Exploring an antibody interface with the peptidase ImmA

The target is the Zn-dependent peptidase ImmA (M78 family) from Bacillaceae: MRANTLFSVDKIEIEANTFAIELLLPDDVIIQYQGTDLTIYDVAKMYSVPQELVHLKNFNHETERIFV

The starting antibody Fv, with VH and VL each numbered sequentially: VH: EVQLLESGPGLVKPSQTLSLTCTVSGGSSSLEYSLWSWIRQHPGKGLEWIGYILLLSRTNYNPSLKSRVAMSVDTSKNQFSLTLSSVTAADTAVYYCARNDLLDSVSYIWGQGTLVTVSS VL: DIQMTQSPSSLSASVGDRVTIACRASQSVSKALNWYQQKPGKAPKLLIYAASKLQSGVPSRFSGSGSGTDFTLTISSVRPEDFATYFCQQYYTRHYTFGQGTKVDIK

Here is the predicted structure of the unmutated complex.
């Protein structure tokens, strides 16, 4: 098994899932939960986003403070 | 078109426990994905957040009231409740319940409010 | 906790005037700020959320701006039905706090 070939297949799937997670949980959606006890996993469950994909969500300085 | 209505005694004696109920009517919204708040407005003054209950079980209370406050949801009765113990005249206010639909976070609906007077 | 200070405490305006109300937070609340309108004997009504986003059903003459510590609610052309008290509220922390309110009287 070639590591580069395997990573290429996994990379395409990861990029597709990253695009999908940003479409389902855009920053405009998650910023609404500022000041709550919700976790990103709670929000993902509310929007039917698979829990295993949540780590692909990109957070910046402002959005990383929304969830504890 | 969800509607909220606060109910409870209008007059409570000092040192007693204030109990209020917020009844949810209209619409078919699930109570599970909601943030339920109690807010009060003192006579001639601004608004004070009392606390919320989230996802039917997670509570967060105003630190100045935390020792005297409890909130709960009864989904079978479509009711959201507040208790505030050891009341004094400083607890006289109009009490509002409010709901934020977590799946439609622009939906933030308040009840009409109920005046509670704490007096001997 | 985060204190919210509104100014002015009250103002009078004629129909058609541009009205501005300021809200200052004691520390940054980013864009986690709501504006409410409260008419006498009624519950507060949400006008603006996330500092600048107009709530559904709110007239476009209302707008909000600001980020961090300084925020403004603007009514571009005041109407008789805009007589009310206006409150800002932060939700950046879990301890939500409100401004003291600004009463707008229509001349």
């Amino acid at each position: 098994m070639r590591a580069n070939t395997l990573f290429s297949v996994d990379k395409i799937e990861i990029e597709a899932n990253t695009f999908a997670i940003e479409l389902l949980l855009p920053d405009d959606v998650i910023i609404q939960y500022q000041g709550t006890d919700l976790t990103i996993y709670d929000v993902a469950k509310m929007y039917s986003v698979p829990q295993e994909l949540v780590h692909l969500k990109n957070f910046n300085h402002e959005t990383e403070r929304i969830f504890v | 078109e969800v509607q909220l209505l606060e109910s409870g005694p209008g007059l409570v004696k000092p040192s007693q426990t204030l109990s209020l109920t917020c009844t949810v009517s209209g619409g078919s919204s699930s109570l599970e994905y909601s943030l339920w708040s109690w807010i009060r407005q003192h006579p001639g003054k601004g608004l004070e957040w009392i606390g919320y209950i989230l996802l039917l079980s997670r509570t967060n209370y105003n630190p100045s009231l935390k020792s005297r406050v409890a909130m709960s949801v009864d989904t079978s009765k479509n009711q959201f409740s507040l208790t505030l113990s050891s009341v004094t005249a400083a607890d006289t206010a109009v009490y509002y319940c409010a709901r934020n639909d977590l799946l439609d976070s622009v939906s933030y609906i308040w009840g009409q409010g109920t005046l509670v007077t704490v007096s001997s | 906790d985060i204190q919210m200070t509104q100014s002015p405490s009250s103002l009078s305006a004629s129909v058609g005037d541009r009205v501005t109300i300021a809200c200052r937070a004691s520390q940054s609340v980013s864009k986690a700020l709501n504006w409410y309108q409260q008419k006498p004997g009624k519950a507060p009504k949400l006008l603006i959320y996330a500092a600048s986003k107009l709530q559904s059903g709110v007239p476009s003459r209302f707008s909000g701006s600001g980020s961090g510590t300084d925020f403004t609610l603007t009514i571009s052309s005041v109407r008789p039905e805009d007589f009310a008290t206006y409150f800002c509220q932060q939700y950046y922390t879990r301890h939500y706090t409100f401004g003291q309110g600004t009463k707008v009287d229509i001349k």

Every structure here, and every gain, loss or tie in binding, is computed rather than measured.

Problem: VH Y33 rests against target M46, and VH L54 against target D37 and L38. True or false: VH Y33->F + VH L54->A changes binding very little.

Solution: False; predicted binding deteriorates, and the starting design remains the reference, our best so far. No reliable pose emerges, though alanine may be too short to cover target L38.

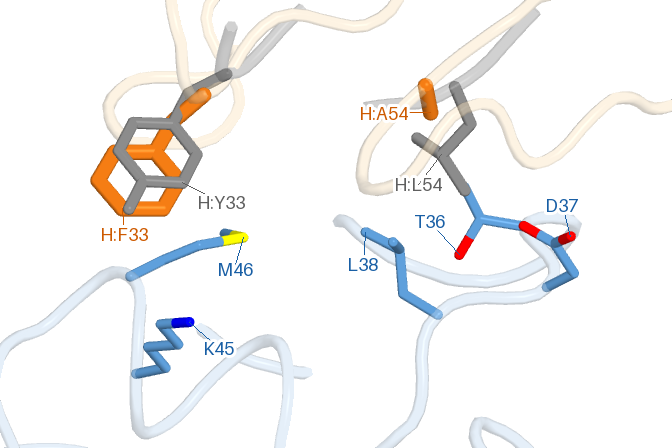
VH L54->A + VH Y33->F near target D37, L38 and M46, with old side chains gray, new ones orange and the target blue. Dashes in these pictures mark polar contacts in a single prediction; the text counts only contacts that most of the models share.

Problem: VH L102 contacts target Y33, L38 and M46, VL Y91 meets target Q34 and G35, and VL R94 forms a salt bridge with target D37. Does VH L102->I + VL Y91->F + VL R94->G attach better?

Solution: No, it is predicted to attach less well, so the reference stays. Its placement is too uncertain to explain why.

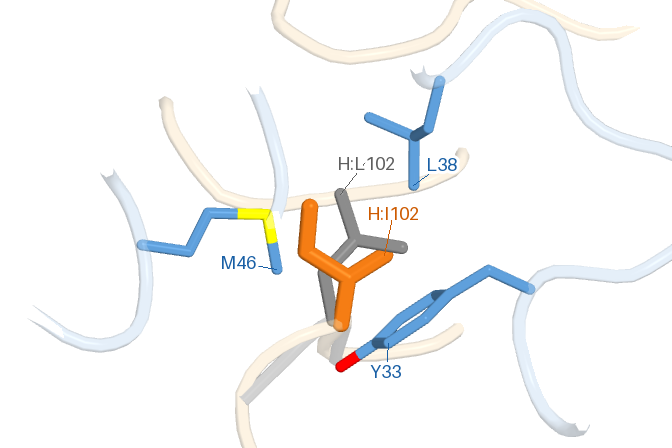
VH L102->I overlaid on the earlier pose, near target Y33, L38 and M46.

Problem: VH L55 touches target L38, VL Y92 hydrogen-bonds to target Q34 and R65, and VL Y96 to the backbone of target G35. VH L55->N + VL Y92->L + VL Y96->M: good idea or bad?

Solution: Bad idea; predicted binding drops, and the candidate is set aside. Losing two aromatic rings and a hydrophobic contact could be costly, but there is no dependable pose to check.

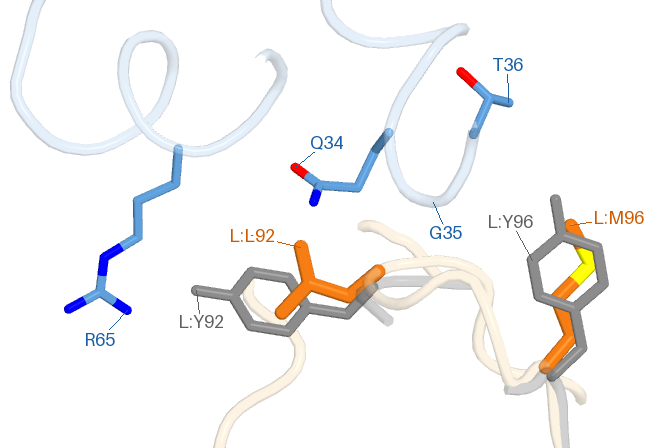
VL Y92->L + VL Y96->M overlaid on the earlier pose, near target Q34, G35 and R65.

Problem: VH L103 lies against target M46 and Y47, while VL R94 and VL Y96 hold the target loop from G35 to D37. True or false: VH L103->I + VL R94->S + VL Y96->P makes little difference.

Solution: True, by prediction, so the reference stands. Isoleucine keeps target M46, serine hydrogen-bonds to target D37, and proline makes no lasting contact. This salt bridge appears replaceable.

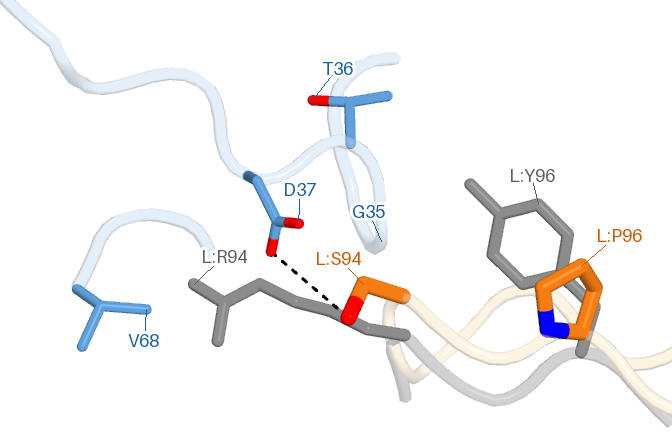
VL R94->S + VL Y96->P beside target G35, T36 and D37.

Problem: VH S105 hydrogen-bonds to target Q32, while VH N100 and VL S30 have no stable target partner. Does VH N100->K + VH S105->T + VL S30->R improve attachment?

Solution: Yes, modelled attachment improves, and this becomes the reference. Lysine reaches the backbone of target Q32, while threonine keeps serine's bond and also touches target Y33. Arginine bonds to the target's H61 backbone and pairs with E64, despite the positive R65 nearby. Longer side chains probably help by reaching unused polar partners.

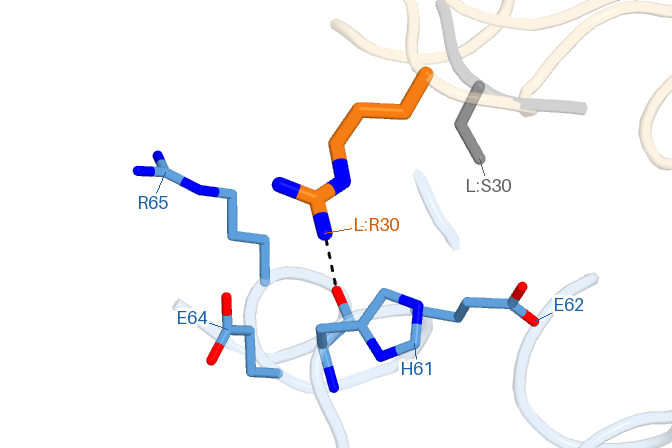
VL S30->R near target H61, E64 and R65.

Problem: VH L54 touches target D37 and L38, VH R58 pairs with target D42, and VL A32 grazes target Q34. Is VH L54->W + VH R58->V + VL A32->H a good idea?

Solution: No; predicted binding falls sharply, and the reference stays. The pose is unresolved, so crowding by the larger rings and loss of the salt bridge are only possibilities.

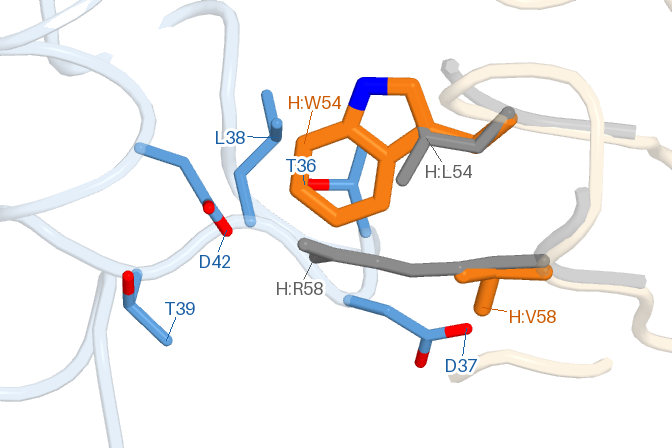
VH L54->W + VH R58->V overlaid on the earlier pose, near target D37, L38 and D42.

Problem: VL Y91 and VL Y92 lean on target Q34 and bond to its loop through their backbones. True or false: VL Y91->R + VL Y92->L leaves binding much the same.

Solution: True in the model, and neither substitution is kept. Both new residues only brush target Q34 and G35. A new contact between VH L55 and target D42 may partly compensate.

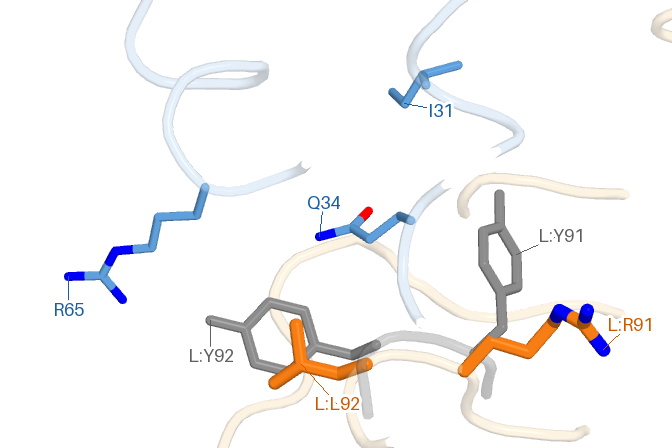
VL Y91->R + VL Y92->L near target I31, Q34 and R65.

Problem: VH R58 bonds to target D42 and the D37 backbone, VL Y96 bonds to target G35, and framework residue VL Y49 has no lasting contact. Does VH R58->V + VL Y49->N + VL Y96->S hold on better?

Solution: No, its predicted hold is weaker, and it is dropped. Asparagine bonds to target Q32, but valine and serine lose touch. Since an earlier candidate tolerates proline at VL 96, the missing arginine is the likelier cause.

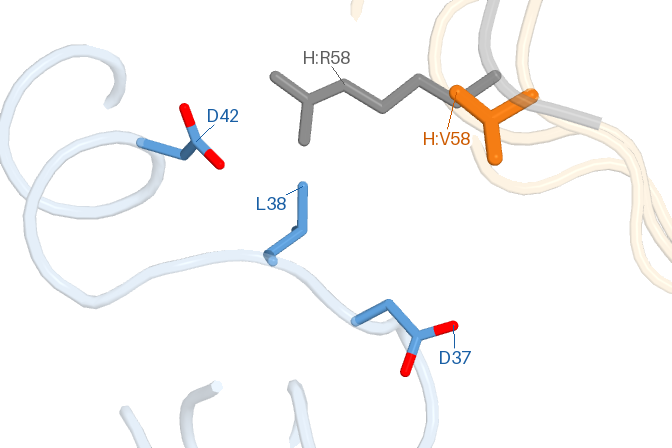
VH R58->V near target D37, L38 and D42.

Problem: VH T105 contacts target Q32 and Y33, and VL Y91 contacts target Q34 and G35. VH T105->P + VL Y91->T: good or bad for binding?

Solution: Neither, really. Computed binding holds steady, as does the reference. Proline still touches target Q32, and threonine preserves the backbone bond to target G35, which evidently needs no aromatic ring.

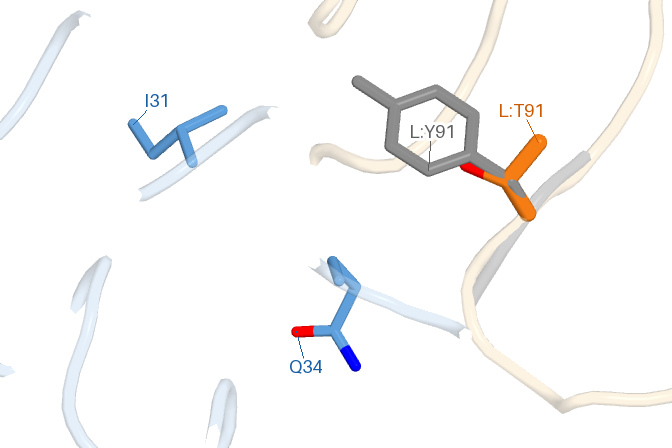
VL Y91->T beside target I31 and Q34.

Problem: VH Y33 and VH L102 share target M46, with the leucine also meeting target Y33 and L38, while VL Y92 sits against target Q34. True or false: VH Y33->R + VH L102->Y + VL Y92->R hardly matters.

Solution: False; predicted binding deteriorates greatly, and the candidate is discarded. No trustworthy pose results, but added charge and bulk plausibly suit this hydrophobic patch poorly.

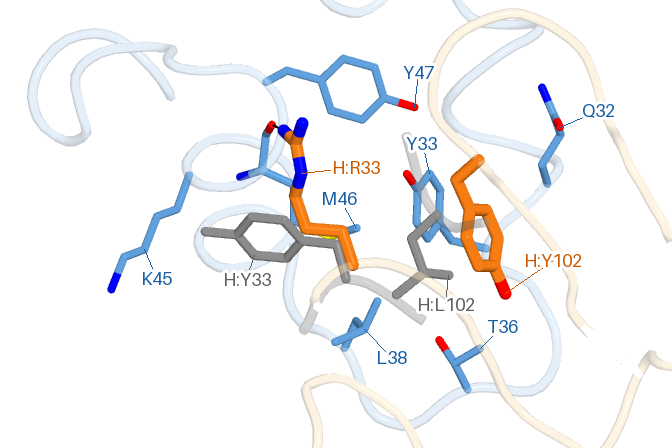
VH L102->Y + VH Y33->R near target Y33, L38 and M46.

Problem: VH K100 and VH T105 bond to target Q32, and VL R30 to target H61 and E64. Does the antibody attach better after VH K100->R + VH T105->S + VL R30->S?

Solution: No, it is expected to attach about as before, so the reference stays. VL S30 loses contact, while VH R100 and VH S105 still bond to target Q32. Reverting two substitutions costs little, suggesting that a long, basic residue at VH 100 supplies much of the earlier gain.

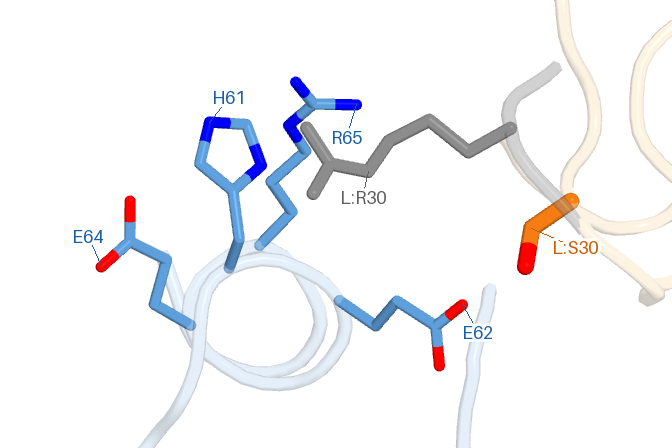
VL R30->S near target H61, E64 and R65.

Problem: VH Y33 touches target M46, and VL R94 stretches along target G35 and T36 to pair with D37. Is VH Y33->I + VL R94->N a good move or a bad one?

Solution: Neither; predicted affinity is about level, and the reference is unchanged. Isoleucine still covers target M46, and asparagine hydrogen-bonds to target D37. A hydrophobic contact and a neutral polar one seem sufficient here.

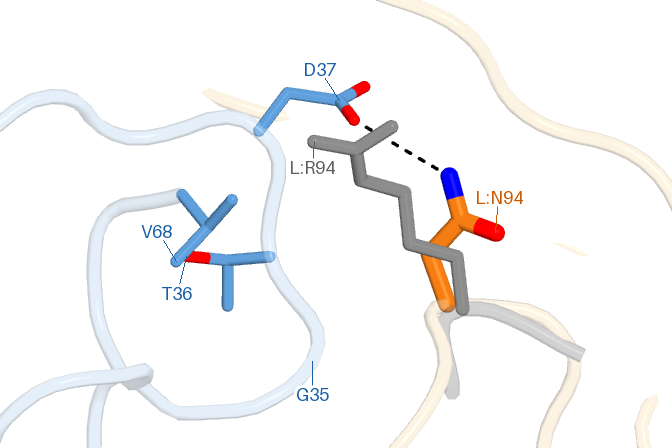
VL R94->N beside target G35, T36 and D37.

Problem: VH L35 touches target T36, VH Y52 bonds to the backbone of target D37, and VL Y92 meets target Q34. True or false: VH L35->W + VH Y52->H + VL Y92->R has little effect.

Solution: False; modelled binding is far weaker, and nothing is kept. Tryptophan might crowd the target loop, but without a credible pose the cause remains open.

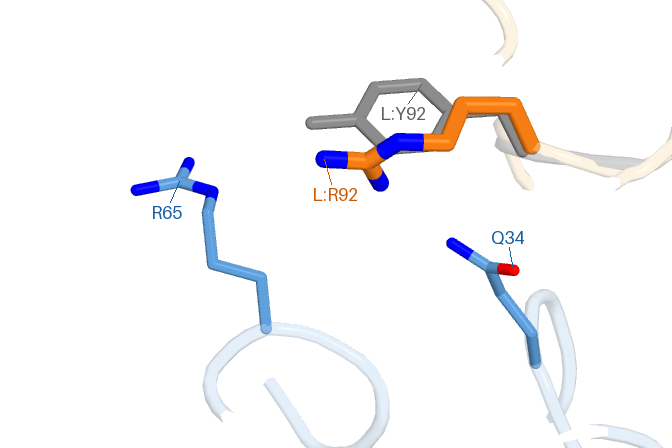
VL Y92->R near target Q34 and R65.

Problem: VL Q55 has no regular target contact, while VL Y96 lies against target G35 and bonds to its backbone. Does VL Q55->L + VL Y96->R attach more firmly?

Solution: Yes, according to the prediction, making it the new reference. Arginine keeps the backbone bond, leucine finds no partner, and VH K100 switches from the backbone of target Q32 to its side chain. Two other bonds to the target backbone vanish, so the contacts do not readily explain the gain.

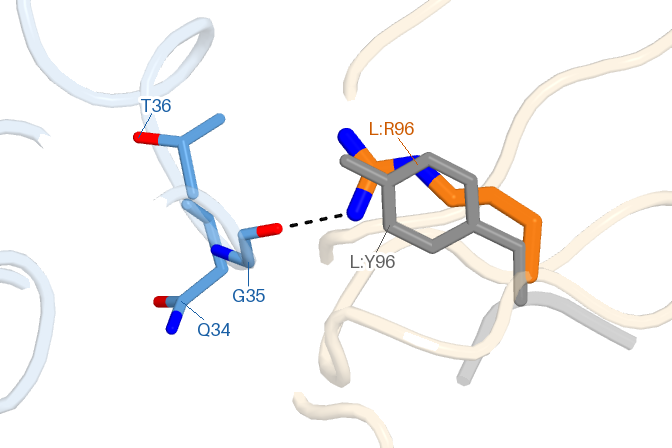
VL Y96->R beside target Q34, G35 and T36.

Problem: VH L102 now contacts target Y33 and M46, VH T105 target Q32, and VL Y92 target Q34. VH L102->M + VH T105->I + VL Y92->T: good idea or bad?

Solution: Bad idea; computed affinity drops, and the reference stands. Methionine keeps target Y33 but loses M46, isoleucine only skims the target, and threonine offers just a backbone bond to target Q34. Looser packing is the likely cost.

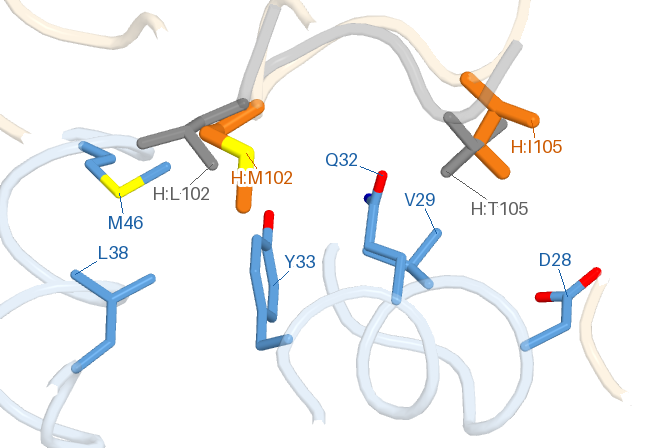
VH L102->M + VH T105->I near target V29, Q32, Y33 and M46.

Problem: VH S29 has no stable contact, VH Y52 now only grazes target G35 to D37, and VL Y49 brushes target D28. True or false: VH S29->T + VH Y52->R + VL Y49->H changes binding very little.

Solution: False; predicted binding improves, and all three join the reference. Arginine bonds to the backbone of target T36 and forms a salt bridge with target D37, while the other two make no lasting contact. Matching that negative charge is a plausible explanation, though untested alone.

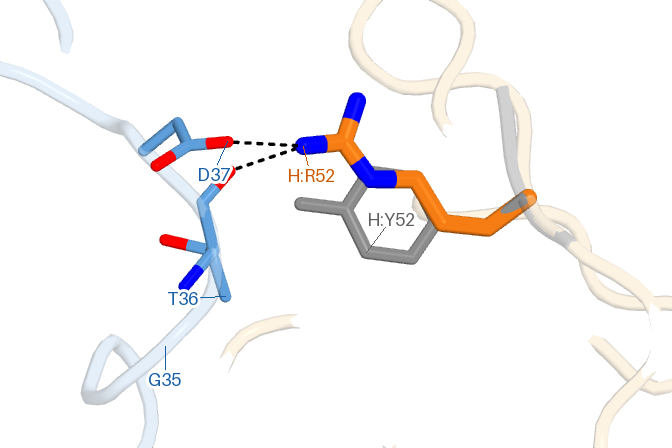
VH Y52->R beside target G35, T36 and D37.

Problem: Neither VH L31 nor VH V106 consistently touches the target. Does VH L31->G + VH V106->D improve attachment?

Solution: Yes, it is predicted to attach better and becomes the reference. Neither new residue engages the target, but VH L54 gains target T36 and VH T105 gains target V29. The antibody loops may settle differently; direct contacts give no explanation.

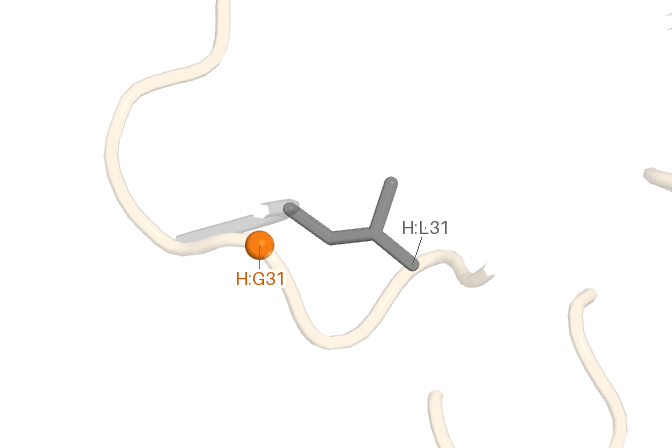
VH L31->G, with no target residue close enough to draw.

Problem: VH L55 touches target L38, VH R58 pairs with target D42, and VL Y91 rests on target Q34. Is VH L55->Y + VH R58->E + VL Y91->F good or bad for binding?

Solution: Bad; predicted binding falls steeply, and the reference stays. Phenylalanine touches target I31 and Q34, but tyrosine loses target L38. Glutamate gives up the salt bridge and sits near the negative target D37, so repulsion probably contributes.

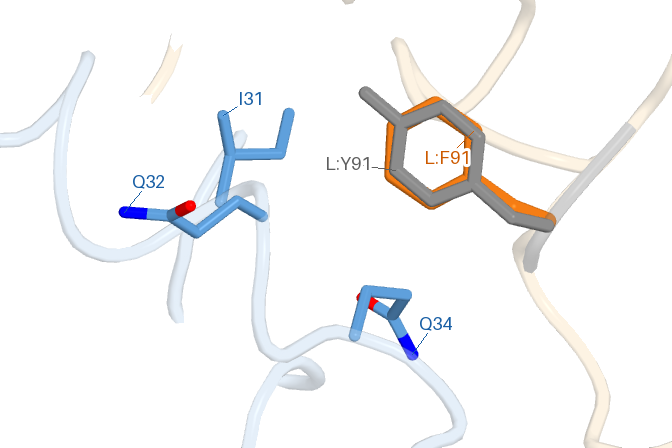
VL Y91->F near target I31, Q32 and Q34.

The best design overall is the last reference: VH: EVQLLESGPGLVKPSQTLSLTCTVSGGSTSGEYSLWSWIRQHPGKGLEWIGRILLLSRTNYNPSLKSRVAMSVDTSKNQFSLTLSSVTAADTAVYYCARKDLLDTDSYIWGQGTLVTVSS VL: DIQMTQSPSSLSASVGDRVTIACRASQSVRKALNWYQQKPGKAPKLLIHAASKLLSGVPSRFSGSGSGTDFTLTISSVRPEDFATYFCQQYYTRHRTFGQGTKVDIK

It carries VH S29->T + L31->G + Y52->R + N100->K + S105->T + V106->D and VL S30->R + Y49->H + Q55->L + Y96->R. It is predicted to bind far better than the start, with moderate confidence in the modelled interface.

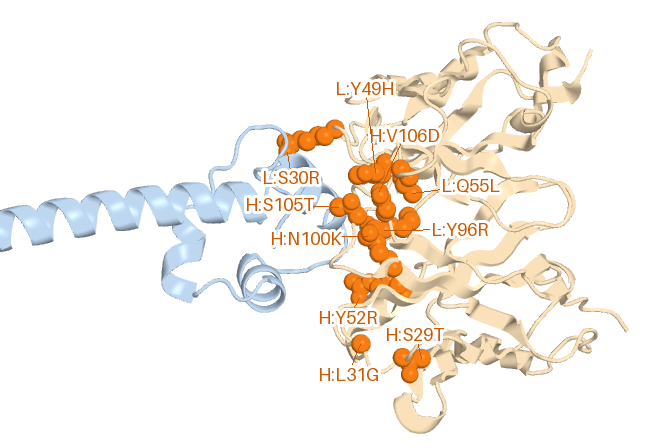
The final complex, with the target pale blue, the binder pale orange and side chains that differ from the start as orange spheres.

The predictions favor long, positive side chains facing the target's acidic residues and exposed backbone: arginine at VH 52 and VH 58 for target D37 and D42, lysine or arginine at VH 100 for target Q32, and arginine at VL 96 for target Q34 and G35. They also favor hydrophobic cover, with VH L54 and VH L55 on target L38, VH L102 on target Y33 and M46, and VH 33 and VH 103 on that same methionine. VL 30, VL 91 and VL 94 are more forgiving.

The changes to avoid appear to be removing or reversing the charge at VH 58, replacing the leucines at VH 54, 55 and 102, and adding bulky rings beside the target loop from Q34 to L38. These substitutions all come in groups, so each single-position preference remains an inference.